The surface that this antibody Fv covered on Ycf53, an uncharacterized protein from Cyanidium caldarium, consisted mostly of loops. They presented aromatic and aliphatic side chains among several lysines and an arginine.

The target sequence was: MNRIRFISLILNLDSCDSNIQEYSRLAYVHDLNKLMDENFVSLLLIILKLAKNSKRLQPTYHNVYLFNLLKSYALSEIDGYVLGHFSRGFVNTLMHYKNAQYETLESLLSANNFFEANKFTQQILLELAGEQSKQRNWMYFTDVHSINHQSVSDLNHLWELYSQGNFGFSIQKRIWISVNKNWKKFWKKIGWINSNSKWLKYPGEFMWAVNAPPGHLPLFNQLRGVYVLEFIFDYYL

The starting design was: VH: QVQLVQSGAEVKKPGASVKVSCETSGYTFTVYGISWVRQAPGHGLEWMGNISAWFGVTNYAQKLQGRVTMTTDTSTSTAYMELRSLRSDDTAVYYCARDGWLSENDFDYWGQGTLVTVSS VL: DIQMTQSPSSVSASVGDRVTITCRASQGISSVLAWFQHKPGKAPKLLIYSASSLQSGVPSRFSGSGSGTDFTLTISSLQPEDFATYYCQQYGRYPLTFGQGTRLEIK

In silico complex, binder last:
Amino acid sequence: MNRIRFISLILNLDSCDSNIQEYSRLAYVHDLNKLMDENFVSLLLIILKLAKNSKRLQPTYHNVYLFNLLKSYALSEIDGYVLGHFSRGFVNTLMHYKNAQYETLESLLSANNFFEANKFTQQILLELAGEQSKQRNWMYFTDVHSINHQSVSDLNHLWELYSQGNFGFSIQKRIWISVNKNWKKFWKKIGWINSNSKWLKYPGEFMWAVNAPPGHLPLFNQLRGVYVLEFIFDYYL
Amino acid sequence: QVQLVQSGAEVKKPGASVKVSCETSGYTFTVYGISWVRQAPGHGLEWMGNISAWFGVTNYAQKLQGRVTMTTDTSTSTAYMELRSLRSDDTAVYYCARDGWLSENDFDYWGQGTLVTVSS
Amino acid sequence: DIQMTQSPSSVSASVGDRVTITCRASQGISSVLAWFQHKPGKAPKLLIYSASSLQSGVPSRFSGSGSGTDFTLTISSLQPEDFATYYCQQYGRYPLTFGQGTRLEIK
């Protein structure tokens, strides 16, 4: 009975935004997983087709999760529709991202492969900063000025969406501001240092799952100082 | 051109302290950390700990906690390892090695080693 | 702590032989494993990182494989300069730990 209304809210087909705000990021995931069966999956595909045809569908972490869950059923009708209309990825298709690397990043994030998504994010940032950064395999502090604003924004958007709003430079910035820009308190809050103020060892001591501390991913190598990350926070977000 | 050059061999009595230096060149010192590794005669390699050059954050092997201090001097691009309350089983060759956070090929460059002999 | 166990402890081989050294981790380490060559009086030398990636300047006769808990280092055609002790190392979790070493002796 309420299944159609619940899905319409998550797909932004209902004009009442207050109902979406009543569902927390964790609560809607739990409720949605309880509702899924074969009949509901078929209905969901119909509703998704209607949402896309309305041209009002914008990616949110709710409908990104829903789309991924739909794909997990691997039914021939679903696979055919996804191939026909979302071959570049759900977010890439809806946002019309120009950089082909963001298709690879979205694919990694949609598969919950946060480890490879993190590595690929570092590669993207180095390439955007220029050939010398790519060759060195790290970014000199002046190289960050060469990265365009939209590229950082798009990169961050993918991380936010595929982490249910838990990851991304924007989340890290919010936490950094909440601790009055104190870097040690920031690293502790995002889980890069432990309760004994010791750095976690890459990669095995980091958490590569959505239940990690808010802002835990993507990583940035803080052993090289804070300038690049601070610049991203202040000027690109 | 990356080089790590360590201080010379030392002979110490039990209960003394030793401080080994590791002077680096050919790369930006603050971009990497330094790990310390030792090898006692007839034994394998043992990781002692590391330090980040920028923030001075350290991680020590638990068996050495309380006896070891690692520091850096960014003005001279030099890392230091001090081991206190020396025992005869601390006789070893001590190495520094370049260490990176998020790096896939840590320990790509090593110092030449420093023999520390603890004898009564 | 992650314990790294090498096998064999020593191996005798002739120039031109294929030599294989194994390393087992006490828990899964994905592919976060390195191989080092250590000759008496010299610093250890990185050969392989990420289980199978060849370090720059290392001869192609060295190769690594494995993931999870079981790893191998292979020397496809042994040369006289390959006489050394070989160590595996996990570097994914603190404390960093080395295998006990495998001494490669030329017959």

All structures and binding effects here were model predictions, so experiments might tell a different story. Numbering ran sequentially along each chain. Binder residues are marked heavy or light, and unmarked residues belong to the target. Each candidate carried one substitution and was compared with the template, the best design up to that point.

The first candidate carried heavy N50A, at a CDR-H2 asparagine with no steady target contact. This variant showed unchanged predicted binding, and the template stayed. Alanine made no steady contact either, so the asparagine had probably contributed little.

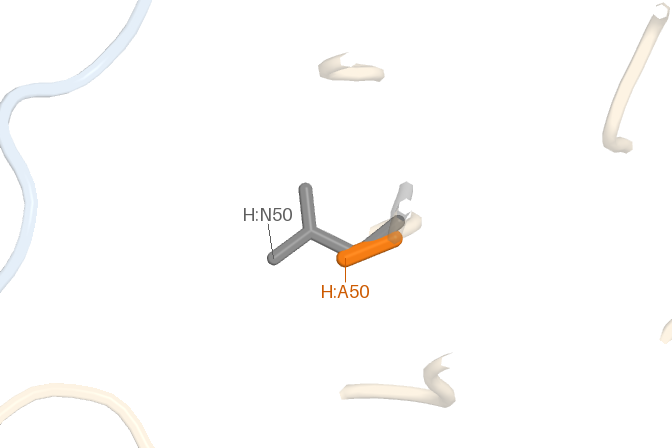
Heavy N50A is shown with the old side chain gray and the new one orange; target residues, blue in close-ups, were too distant to draw. In every panel, a dashed line is a polar contact in that particular model; only those that persist from model to model count as bonds in the text.

Heavy W101Y replaced a CDR-H3 tryptophan that lay against W199 and L223 and hydrogen-bonded to the L200 backbone. In this variant, the binder's modelled hold was unchanged, and tryptophan was kept. Tyrosine preserved the hydrogen bond and touched L200 and L223, suggesting that another large aromatic donor could do similar work.

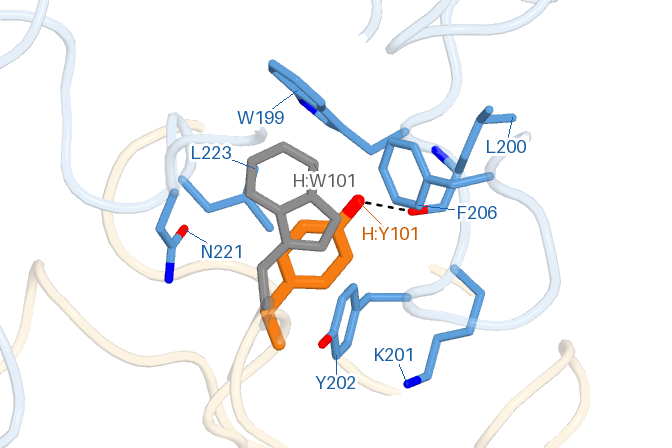
Heavy W101Y is shown with target residues including W199, L200 and L223.

Heavy N50W returned to the asparagine that lacked a steady partner. Predicted binding improved, and this candidate became the template. The indole reached W199 and L223, probably burying hydrophobic surface that asparagine and alanine were too small to cover.

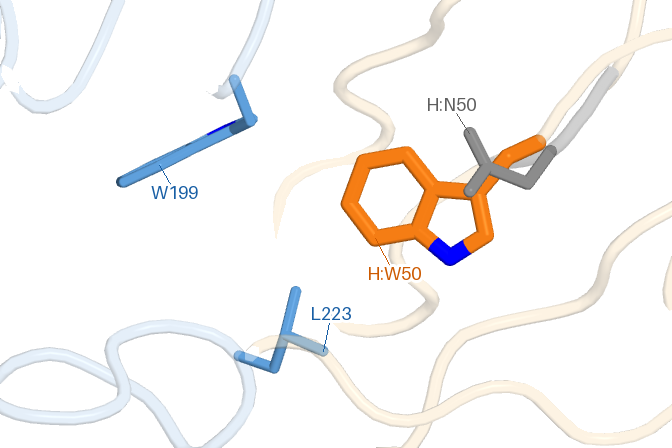
Heavy N50W is shown with target W199 and L223.

Light G92H altered a CDR-L3 glycine whose backbone hydrogen-bonded to those of G204 and E205. Here the substitution kept computed binding steady and was not retained. Histidine rested against G204, but light Y91 lost its bond to K201 and light R93 let go of G204, perhaps cancelling any gain.

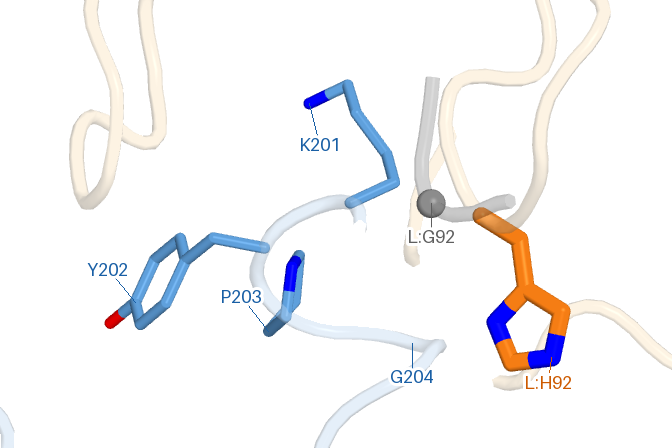
Light G92H is shown with target K201 through G204.

Light G92S replaced the same backbone-bonded glycine. The variant showed about the same predicted binding, so glycine stayed. Serine kept the backbone bond to E205, while the neighbouring contacts lost with histidine were lost again, apparently at little cost.

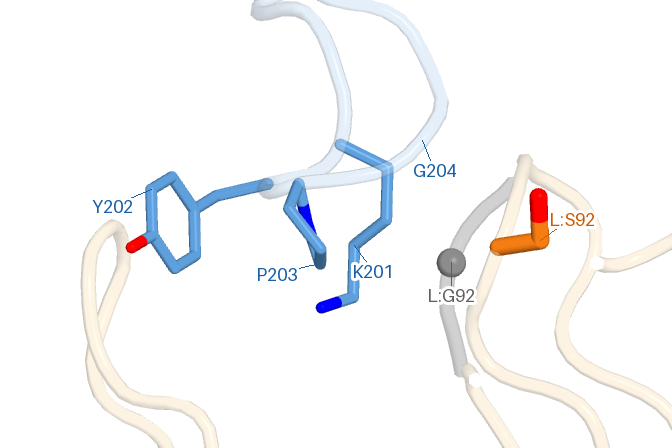
Light G92S is shown with target K201 through G204.

Light G92Y put tyrosine in place of that glycine beside G204 and E205. The binder's modelled hold was stronger, and the substitution entered the template. Tyrosine lay against P203 and G204, kept the backbone bond to G204 and left its neighbours' contacts intact. Aromatic rings pair well with proline, and this contact, which neither histidine nor serine made, may explain the gain.

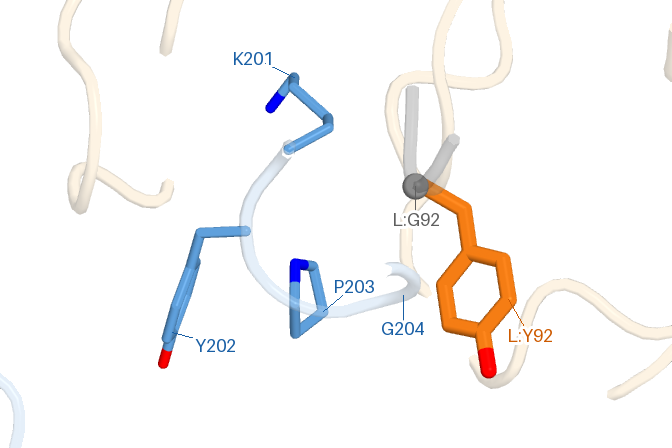
Light G92Y is shown with target K201 through G204.

Heavy W54L exchanged a CDR-H2 tryptophan that touched G225. Predicted binding held, and the template was left as it was. Leucine met L223 and R224 instead, so one nonpolar contact seemed to stand in for another.

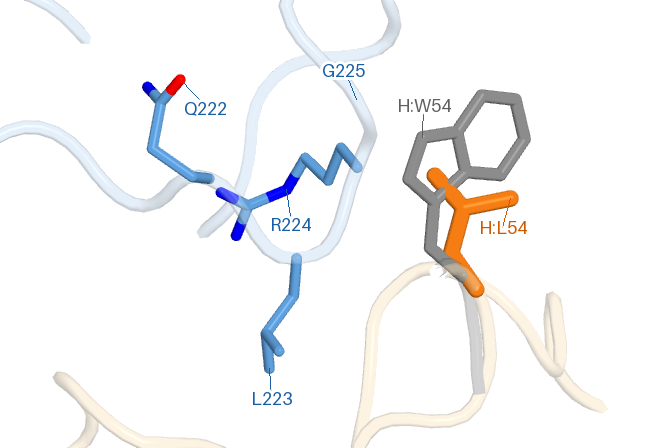
Heavy W54L is shown with target Q222 through G225.

Heavy G100Q added a side chain to a CDR-H3 glycine that only grazed L223. Here the substitution raised computed binding and was carried forward. Glutamine hydrogen-bonded to R224, as did the backbone of heavy V31. Engaging this arginine apparently outweighed the loss of a salt bridge between heavy D106 and K201.

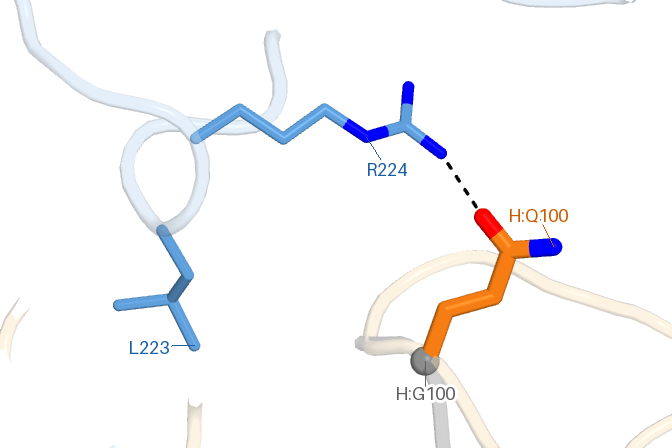
Heavy G100Q is shown with target L223 and R224.

Heavy L102M changed a CDR-H3 leucine nestled against Y202, L219 and N221. The variant showed poorer predicted binding and was set aside. Methionine kept those partners and added Q122 and F220, so the contacts did not explain the decline. Its more flexible chain may have been costlier to hold in place.

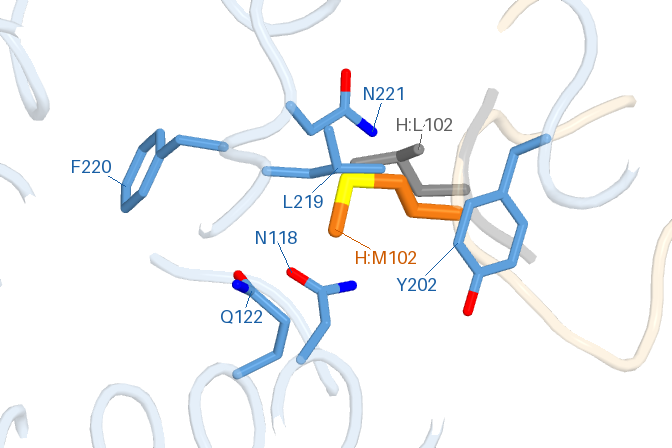
Heavy L102M is shown with target residues including Q122, Y202, L219, F220 and N221.

Heavy V57S replaced a CDR-H2 valine that leaned on W199. In this variant, the modelled hold was unchanged, and valine remained. Serine traded nonpolar contact with W199 for a hydrogen bond to it, plausibly an even exchange.

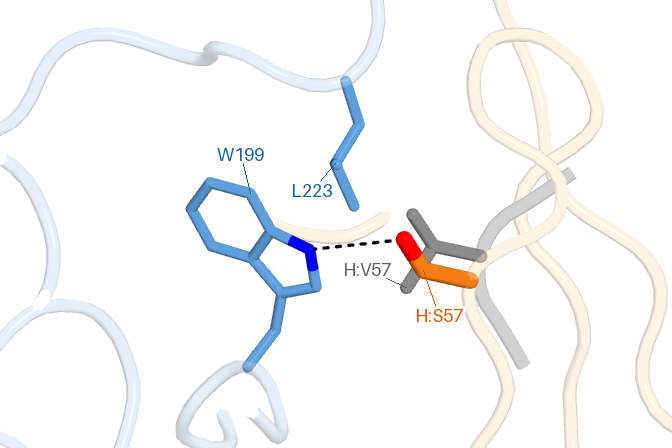
Heavy V57S is shown with target W199 and L223.

Heavy V57D changed the same valine against W199. Predicted binding improved slightly, making this the template. Aspartate both hydrogen-bonded to W199 and stayed packed against it. Valine and serine had each offered only one of these interactions, which may account for the small advantage.

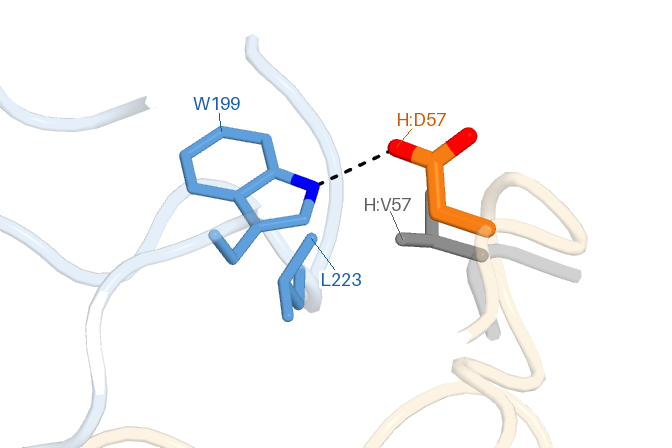
Heavy V57D is shown with target W199 and L223.

Heavy W101S replaced a tryptophan that by then contacted W192, W199, F206, N221 and L223 and bonded to the L200 backbone. Here the substitution lowered computed binding and was dropped. Serine retained only L223, and heavy Q100 lost its bond to R224. Since tyrosine had been tolerated in an earlier template, the position probably needed a large ring able to donate a hydrogen bond.

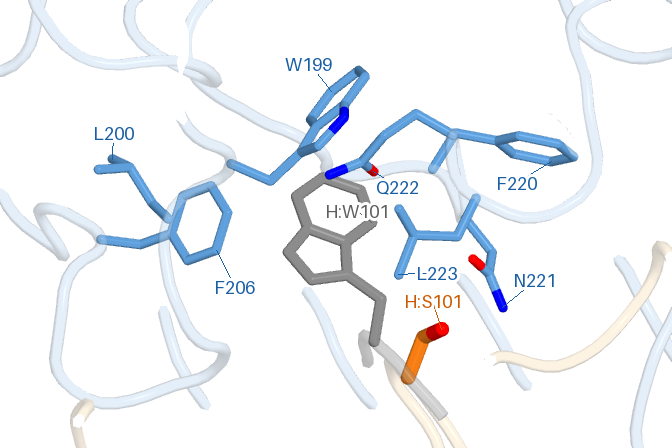
Heavy W101S is shown with target residues including W199, L200, F206, N221 and L223.

Heavy T58D altered a CDR-H2 threonine whose backbone hydrogen-bonded to K198. The variant showed poorer predicted binding, so threonine stayed. Aspartate kept that bond and added a salt bridge to K198, but heavy S52 and heavy F55 lost L223, and heavy W54 lost R224. Although heavy F55 found other partners, the rearrangement may have cost more than the charge pair supplied.

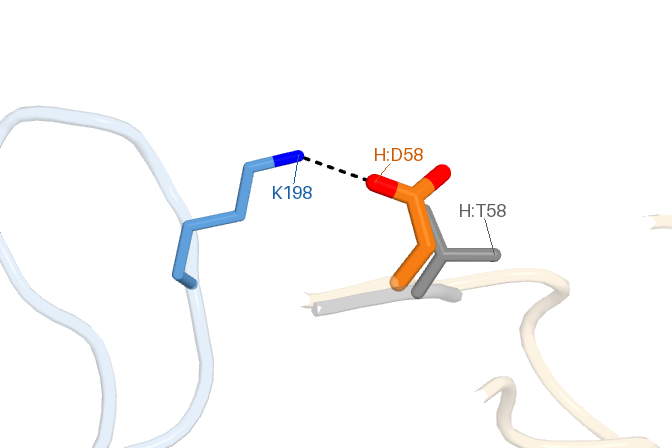
Heavy T58D is shown with target K198.

Heavy Q100D exchanged the glutamine that hydrogen-bonded to R224. The binder's modelled hold was slightly stronger, and aspartate was kept. It formed a salt bridge with R224 and a hydrogen bond to N221, so a short acidic side chain seemed to suit this spot a little better than a neutral amide.

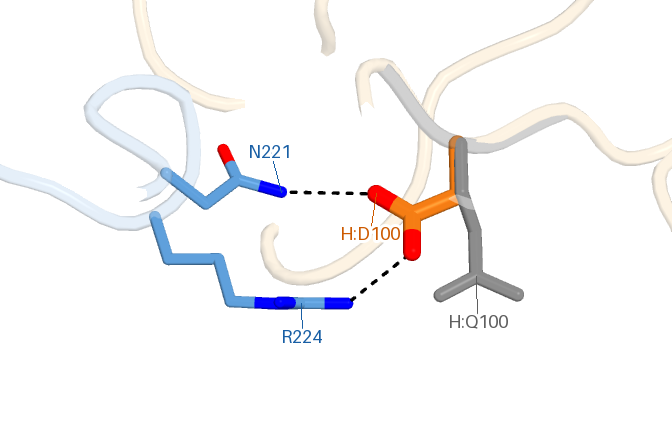
Heavy Q100D is shown with target N221 and R224.

That candidate was the best overall, differing from the start by heavy N50W, heavy V57D, heavy G100D and light G92Y. Its predicted binding was far better than that of the starting design, and its interface was modelled with confidence.

Its sequence was: VH: QVQLVQSGAEVKKPGASVKVSCETSGYTFTVYGISWVRQAPGHGLEWMGWISAWFGDTNYAQKLQGRVTMTTDTSTSTAYMELRSLRSDDTAVYYCARDDWLSENDFDYWGQGTLVTVSS VL: DIQMTQSPSSVSASVGDRVTITCRASQGISSVLAWFQHKPGKAPKLLIYSASSLQSGVPSRFSGSGSGTDFTLTISSLQPEDFATYYCQQYYRYPLTFGQGTRLEIK

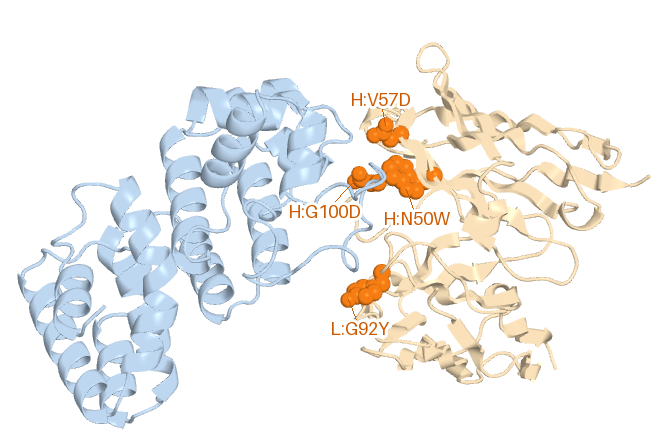
The whole final complex is shown with the target pale blue, the binder pale orange and side chains that differ from the start as orange spheres.

Against this target, the predictions favored an aromatic centre over W199 and L223, with tryptophan at heavy 50 and a large hydrogen-bonding ring at heavy 101. Beside it they favored leucine at heavy 102 against Y202 and L219, and tyrosine at light 92 over P203, with CDR-L3 hydrogen-bonding along K201, G204 and E205. Heavy 100 did best with a polar partner for R224, aspartate slightly ahead of glutamine, and aspartate had a small edge at heavy 57 beside W199. Heavy E104 paired with K119, though it was never varied, while heavy 54 accepted either tryptophan or leucine.

The predictions disfavored serine at heavy 101, methionine at heavy 102 and aspartate at heavy 58. The latter two added contacts or a salt bridge yet lowered predicted binding, so a new interaction had to be judged together with the rest of the interface.